# Tuning a minibinder against a Campylobacterota nucleotidyl-binding protein

An arginine on a loop sets a positive charge beside the leucines, phenylalanines and histidines of this binding site. The site belongs to a nucleotidyl-binding protein from Campylobacterota, and the binder facing it is a three-helix minibinder of 73 residues.

Target sequence: MSGITFSKINLSHLIDHHIALLERFGIKDEVPFSLIFFSLEERKEIDSLEMFQRILRRTDAIFNHSNHYVVMLTGTDWNGATEVLSGIQNFLDQEPFDNVVTYPEDGADAKALLHRLRDLVETNCNIKTDLLK

Starting binder: HMSEGEKKFYVKTATWMGYPLLQAAEARAKGEPEAKIQFYIRQFEEEARKNPEIAEDVLRDAERILERMRREQ

Modelled complex:
């Protein structure tokens, strides 16, 4: 499987840890990262492994609860993240909603970024997920 | 000191290396099988062999992260 699956609790901590590292080295204004959201229907489980291997890098952090997924894309701006999400959505034959947030434009910390992503996902997809609380 | 490229490499690598340590700690706290815990530890060790100096910092940071997670449970 490409990436490592995380619980929702670890999502917030990993994001804030990454931001703290960006601050420690004085590059937080120069190195973006993004979060993307997508869902899987249960009957597509076999296809999800192939998608993860084809579309996501080994270093992409995958957070999963139930059939909901958030991926943290380090070093990736909004345009790059939108391309990754579009590839996933095309593979899954899903509508191309831009459930994407990017640091620092969409928030200064994990709480702000995840709240923004939650709002997008609820507005675009009418989905409520425990991953984004 | 470090170039901008070296700083970017360090931050990306340190974040990625710390990830499986958080997974291992969560698995242990949930009482999951030792084999699953060791799978995550091996993932950390694989990356740590490539960058041992970063691994030392990651382990120090991981102790702080794990303590914060305990308080938030």
């Amino acid at each position: 499987m490409s990436g490592i699956t995380f619980s929702k609790i670890n999502l917030s901590h990993l994001i804030d840890h990454h931001i703290a590292l960006l601050e420690r080295f004085g590059i937080k204004d120069e190195v973006p990262f993004s979060l993307i959201f997508f869902s899987l229907e249960e009957r597509k489980e076999i296809d999800s492994l192939e998608m993860f291997q084809r579309i996501l890098r080994r270093t992409d952090a995958i957070f999963n609860h139930s059939n909901h997924y958030v991926v943290m894309l380090t070093g990736t701006d909004w345009n790059g993240a939108t391309e990754v999400l579009s590839g996933i959505q095309n593979f899954l034959d899903q509508e191309p909603f831009d459930n994407v947030v990017t640091y620092p434009e969409d928030g200064a910390d994990a709480k702000a970024l995840l709240h923004r992503l939650r709002d997008l996902v609820e507005t675009n997809c009418n989905i409520k997920t425990d991953l984004l609380k | 000191h470090m170039s901008e490229g070296e700083k970017k490499f360090y931050v990306k690598t340190a974040t990625w290396m710390g990830y499986p340590l958080l997974q291992a700690a969560e698995a242990r706290a949930k009482g999951e099988p030792e084999a699953k815990i060791q799978f995550y530890i091996r993932q950390f060790e694989e990356e740590a062999r490539k960058n041992p100096e970063i691994a030392e910092d990651v382990l120090r940071d991981a102790e702080r992260i794990l303590e914060r997670m305990r308080r938030e449970q």

Every structure and outcome here comes from computation, not from measurement. Each step makes one or two swaps in the template, meaning the best design so far.

At the start, binder helix 1 lies across target Leu14, Leu21, Leu22 and Phe25. Helix 2 reaches the loop arginine, target Arg58, and helix 3 covers target His13 and His17.

## Step 1: p.Glu4Asn

The p.Glu4Asn variant, set against the template, is predicted to be a roughly equivalent binder. Binder Glu4, early in helix 1, lies near the like charge of target Glu30, and asparagine replaces that pairing with a hydrogen bond. However, binder Thr15 loses its packing on target Leu14, as does binder Tyr19 on target Phe63, which may offset the benefit. The template stays.

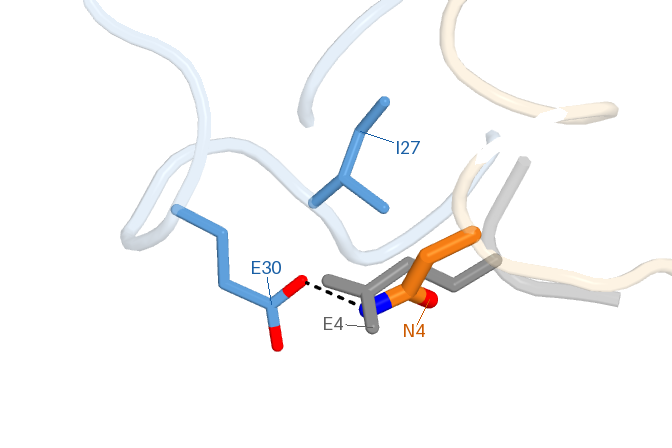
Close-up of p.Glu4Asn near target Ile27 and Glu30, with the old side chain gray, the new one orange and target residues blue. These views use one predicted model apiece and draw its polar contacts as dashes; the description keeps to bonds found in a majority of the models.

## Step 2: p.Tyr19Phe and p.Gln23Ala

Put simply, p.Tyr19Phe and p.Gln23Ala together are predicted to make this binder stick more tightly. In helix 1, binder Tyr19 rests on target Leu14, Ala61 and Phe63 and hydrogen-bonds to the backbone of Ile62. Phenylalanine, lacking the hydroxyl, settles against target Phe6, Leu14 and Ala61. Binder Gln23 has no lasting contact, whereas Ala23 meets target Phe6. Binder Trp16 also picks up target Met1.

A less polar face plausibly suits this hydrophobic patch, though neither swap can be credited alone. Both enter the template.

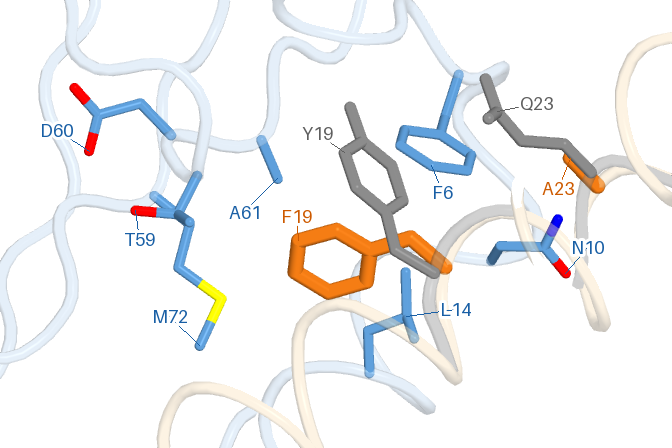
Close-up of p.Tyr19Phe and p.Gln23Ala with target Phe6, Asn10, Leu14, Thr59, Asp60, Ala61 and Met72.

## Step 3: p.Trp16Asn

The computed verdict on p.Trp16Asn is essentially unchanged binding. Binder Trp16, in helix 1, leans on target Met1, Arg58 and Thr59, while asparagine only grazes the last two. Nearby packing rearranges: binder Phe19 gains target Thr59 and Thr74, and binder Pro20 gains target Ile4, but binder Val11 and Lys12 lose target Leu22 and Thr59, respectively. The large ring seems to bring little net benefit. The template keeps Trp16.

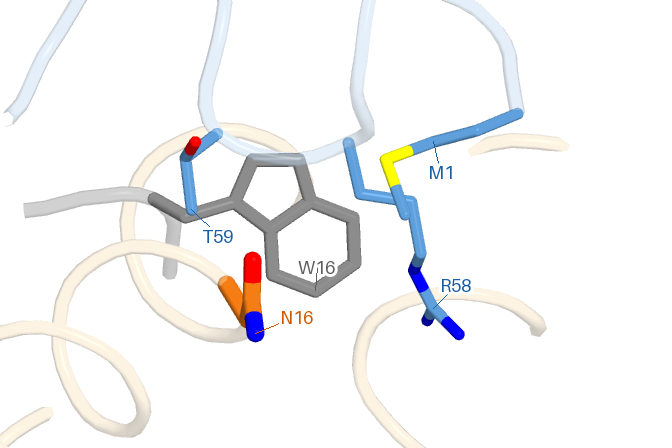
Close-up of p.Trp16Asn with target Met1, Arg58 and Thr59.

## Step 4: p.Ile65Val

The p.Ile65Val variant is expected to associate with the target less readily than the template does. Binder Ile65, in helix 3, spans target His13 and His17, which lie a helical turn apart. Valine is one carbon smaller and reaches only His17. Reduced coverage of this target helix is the likely cost, and Ile65 stays.

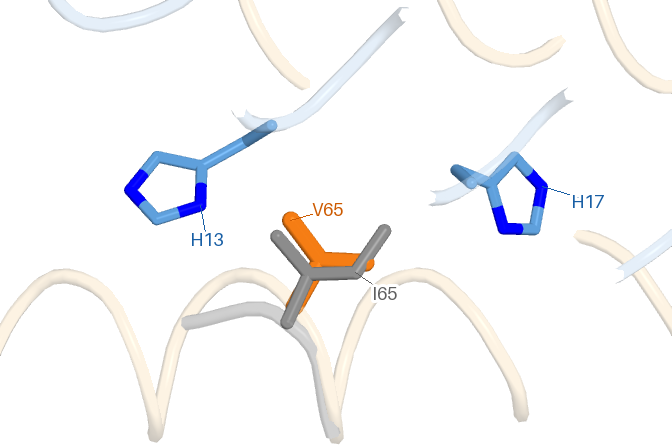
Close-up of p.Ile65Val with target His13 and His17.

## Step 5: p.Leu22Lys

Set against the template, the p.Leu22Lys variant is modelled as a comparable binder. Binder Leu22, in helix 1, sits against target Asn10 and Leu14, whereas lysine merely brushes Ile9, His13 and Leu14. Close packing here appears dispensable, perhaps because flexible lysine can offer some cover while turning its charge toward water. The swap is not kept.

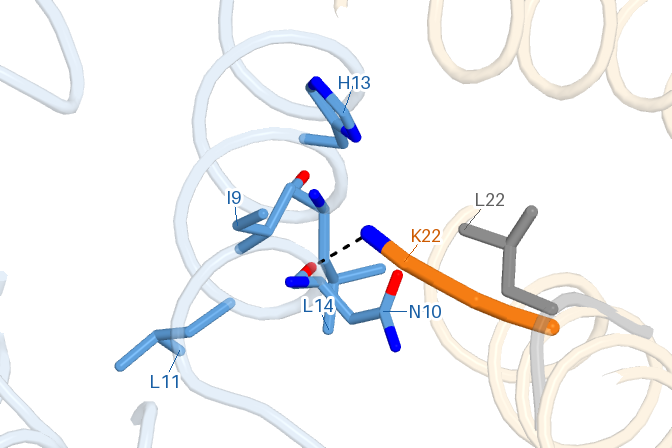
Close-up of p.Leu22Lys with target Ile9, Asn10, Leu11, His13 and Leu14.

## Step 6: p.Trp16Ile

In the prediction, p.Trp16Ile makes this binder stick far more tightly. Isoleucine gives up tryptophan's contact with target Met1 but holds on to Arg58 and Thr59. Binder Thr15 and Phe19 join it against target Thr59, binder Lys7 gains a hydrogen bond to the backbone of target Phe25, and binder Lys12 is no longer near the like charge of target Arg57. In exchange, binder Val11 leaves target Phe25, and binder Thr15 loses its hydrogen bond to target His18.

Read alongside the asparagine result, this suggests that shrinking the side chain is not enough. A compact hydrophobic residue may let the helix settle while still packing against the loop. Ile16 enters the template.

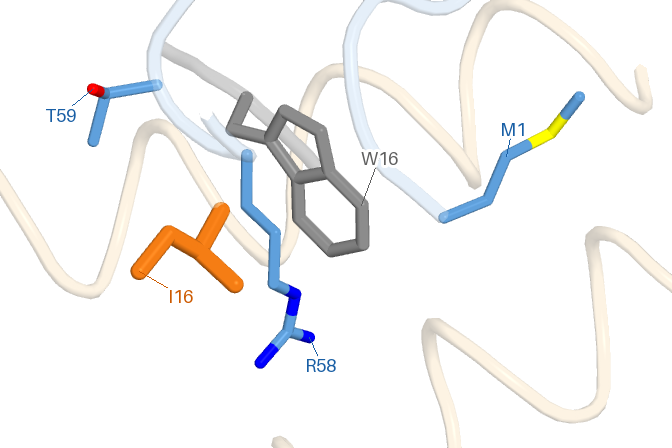
Close-up of p.Trp16Ile with target Met1, Arg58 and Thr59.

## Step 7: p.Phe19Ile and p.Glu26Met

The verdict on p.Phe19Ile with p.Glu26Met is reduced predicted binding. At binder position 19, isoleucine keeps target Phe6 and Leu14 but trades Thr59, Asp60 and Ala61 for Phe63. Further along helix 1, binder Glu26 hydrogen-bonds to target Ser7 and Asn10. Methionine loses those bonds and lies against target Ile9.

The whole binder also shifts, and its Ile16 parts from target Arg58. Either swap could be responsible, and neither is kept.

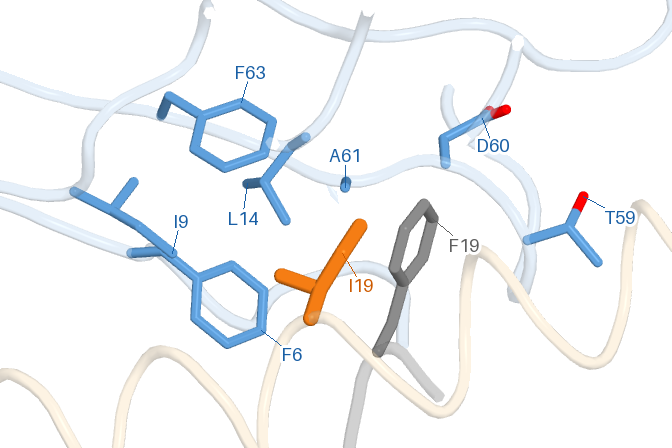
Close-up of p.Phe19Ile with target Phe6, Ile9, Leu14, Thr59, Asp60, Ala61 and Phe63.

## Step 8: p.Tyr40Leu

With p.Tyr40Leu, the binder is predicted to associate far less readily than the template. Binder Tyr40, in helix 2, rests on target Ile4, which leucine hardly reaches. Binder Phe39 also loses target Met1, binder Leu22 loses target Phe6, and the hydrogen bond from binder Lys7 disappears. The long aromatic side chain probably supports packing around the target's whole N-terminal loop. Tyr40 stays.

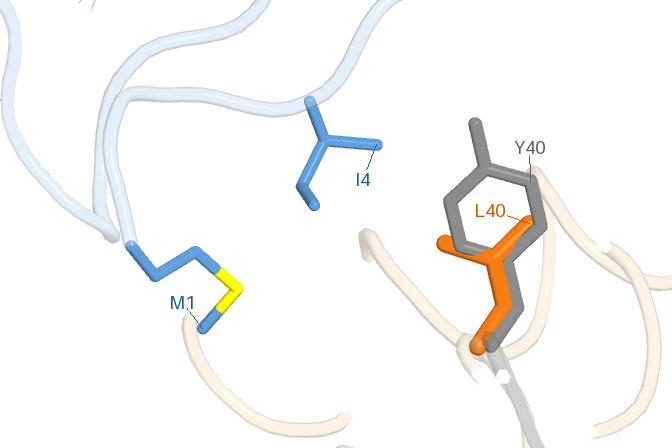
Close-up of p.Tyr40Leu with target Met1 and Ile4.

## Step 9: p.Glu47Thr

The p.Glu47Thr variant is computed to be a far weaker binder than the template. Binder Glu47, in helix 2, forms a salt bridge with target Arg58, while short, neutral threonine finds no lasting partner. Hydrogen bonds from binder Lys7 and Gln43 to the backbone of target Phe25 and Met1 go as well. The charge pair may therefore help position the binder as a whole. Glu47 stays.

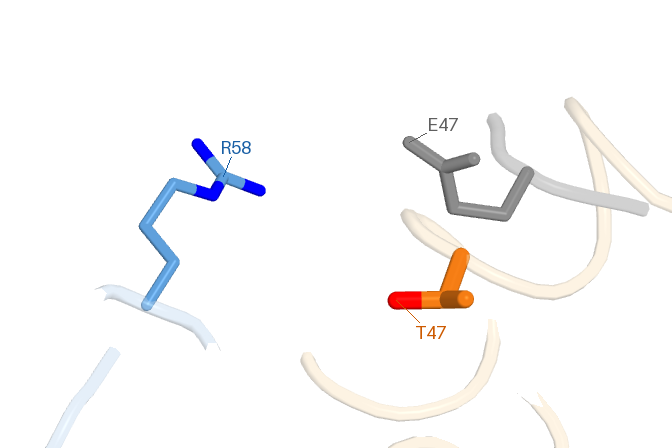
Close-up of p.Glu47Thr with target Arg58.

## Step 10: p.Gly18Ile

Put simply, p.Gly18Ile is expected to make this binder hold the target more tightly. Binder Gly18, in helix 1, has no side chain to offer, whereas isoleucine reaches target His17. Binder Phe19 loses target Phe6 along the way. The gain may come from the new packing, from replacing a flexible glycine within a helix, or from both. Ile18 enters the template.

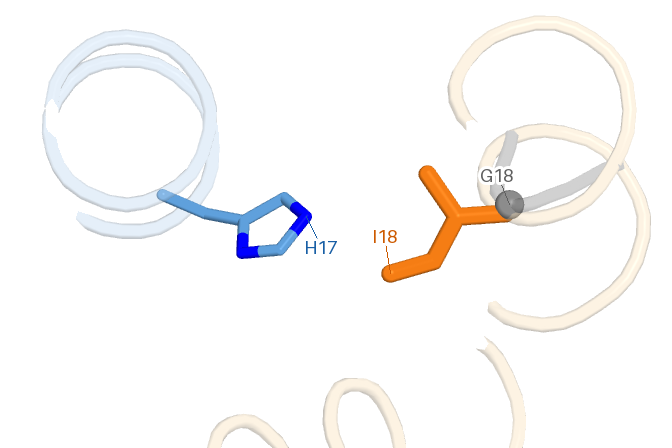
Close-up of p.Gly18Ile with target His17.

## Step 11: p.Glu47Phe

The modelled verdict on p.Glu47Phe is greatly reduced binding. The ring does lie against target Arg58, but the salt bridge is gone. Binder Ile16 and Thr15 lose target Arg58 and Thr59, respectively, and binder Lys12 again approaches the like charge of target Arg57. Since both a small polar residue and a large aromatic one fare badly, negative charge is probably what matters here. The template is unchanged.

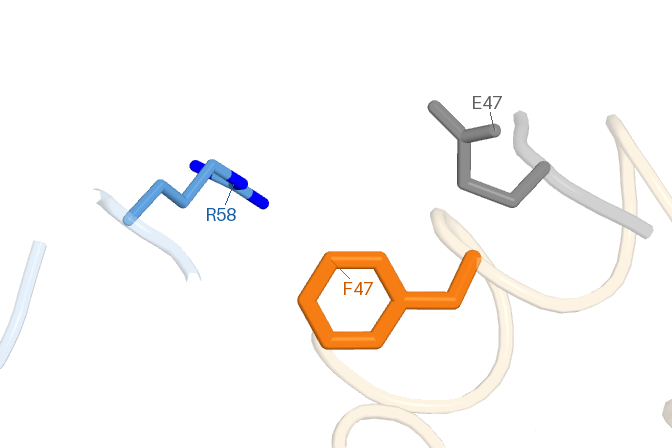
Close-up of p.Glu47Phe with target Arg58.

## Step 12: p.Lys12Arg

The p.Lys12Arg variant is predicted to associate about as readily as the template. Binder Lys12, in helix 1, packs against target Thr59, and arginine keeps the positive charge while only skimming that residue. This contact seems to contribute little. Lys12 stays.

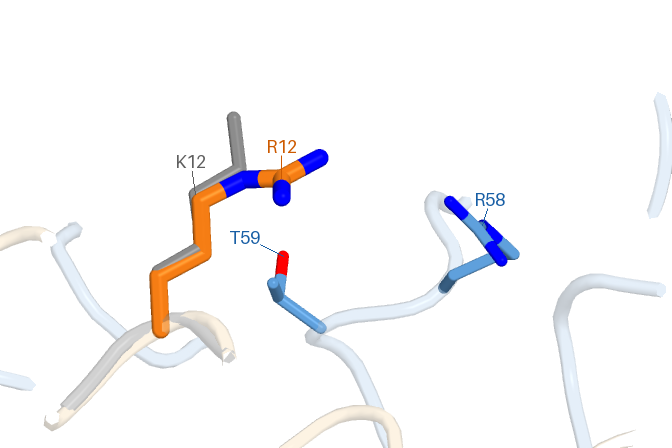
Close-up of p.Lys12Arg with target Arg58 and Thr59.

## Step 13: p.Ile16Val and p.Met69Glu

The variant carrying p.Ile16Val and p.Met69Glu, set against the template, is a far weaker binder in the prediction. At binder position 16, valine keeps target Thr59 but loses Arg58. In helix 3, binder Met69 lies across target Ile9, Asn10 and His13, and glutamate retains only His13.

Both swaps remove hydrophobic surface, and glutamate may also be costly to strip of water near target Ile9. Their shares of the loss cannot be separated, and neither is kept.

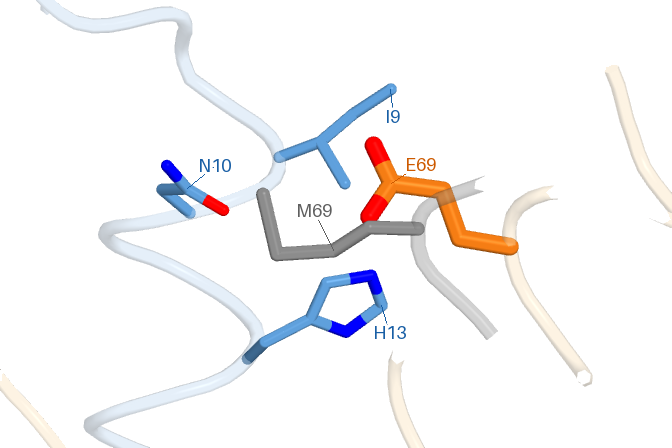
Close-up of p.Met69Glu with target Ile9, Asn10 and His13.

## Step 14: p.Lys30Arg

In short, p.Lys30Arg is predicted to leave this binder sticking much as before. At this spot late in helix 1, lysine and arginine alike make only glancing contact with target Ser7. Binder Phe19 regains target Phe6 without evident benefit. The result fits a conservative swap at the rim of an interface, and Lys30 stays.

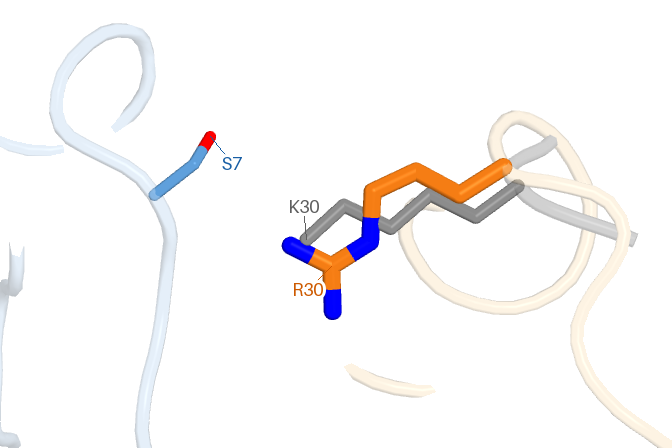
Close-up of p.Lys30Arg with target Ser7.

## Step 15: p.Phe19Val

The computed verdict on p.Phe19Val is reduced binding. Binder Phe19 nestles among target Leu14, Thr59, Asp60, Ala61 and Met72. Valine keeps only Leu14 of these and meets target Ile4 and Phe6 instead. Binder Thr15 and Ile16 lose target Thr59 and Arg58, respectively, while binder Lys50 nears the like charge of that arginine.

This single swap agrees with the paired result in step 7: a branched aliphatic residue apparently cannot fill the space as the ring does. Phe19 stays.

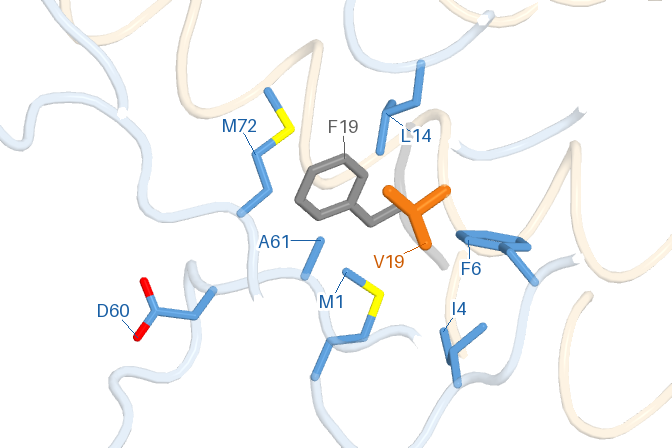
Close-up of p.Phe19Val with target Met1, Ile4, Phe6, Leu14, Asp60, Ala61 and Met72.

## Step 16: p.Ile18Thr

With p.Ile18Thr, the binder is expected to associate about as readily as the template. Binder Ile18 rests on target His17, while threonine only lightly touches Leu14 and His17. Binder Phe19 exchanges target Met72 for Phe6, and binder Arg64 is no longer near the like charge of target Arg24. The earlier gain over glycine may thus owe more to having a side chain than to close hydrophobic packing. Ile18 stays.

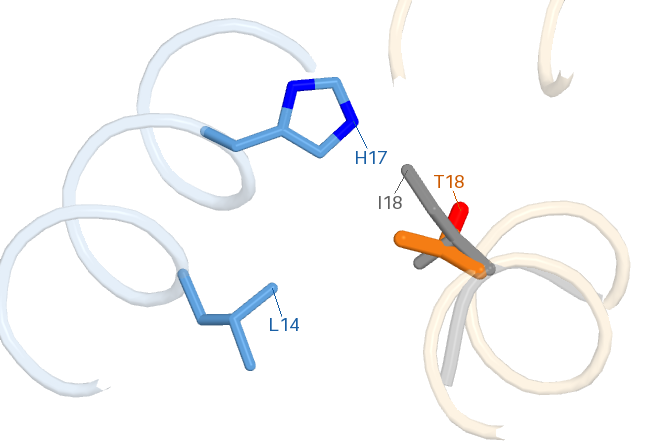
Close-up of p.Ile18Thr with target Leu14 and His17.

## The resulting design

The best design overall carries p.Trp16Ile, p.Gly18Ile, p.Tyr19Phe and p.Gln23Ala, all in helix 1. It is predicted to bind far better than the start, and its interface is modelled with confidence.

Final binder: HMSEGEKKFYVKTATIMIFPLLAAAEARAKGEPEAKIQFYIRQFEEEARKNPEIAEDVLRDAERILERMRREQ

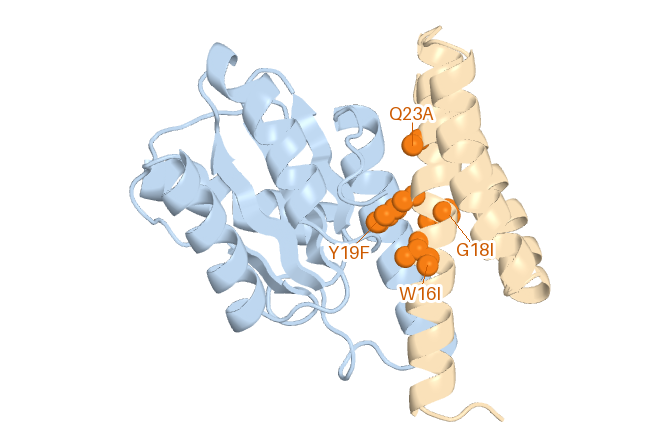
The whole final complex, with the target pale blue, the binder pale orange and the side chains that differ from the start as orange spheres.

## What this target wants from a binder

On binder helix 1, the predictions favor compact, hydrophobic isoleucine at position 16, against target Arg58 and Thr59. They favor phenylalanine at 19, reaching target Leu14 and Ala61, along with alanine at 23, whose separate contribution is untested. At 18, isoleucine is preferred to glycine, and threonine serves about as well.

On binder helix 2, they strongly favor negatively charged Glu47 opposite target Arg58, and aromatic Tyr40 against target Ile4. On helix 3, they favor Ile65 over valine beside target His17. Binder Glu26, with its hydrogen bonds, and Met69, with its packing, look worth keeping, although each is changed only as part of a pair.

The predictions argue against removing the charge at binder position 47 or putting smaller aliphatic residues at 19 and 40. Positions 4, 12, 22 and 30 tolerate the swaps tried without gaining from them. An added hydrogen bond is a poor guide by itself, since the one between binder Thr15 and target His18 returns in several variants predicted to bind more weakly.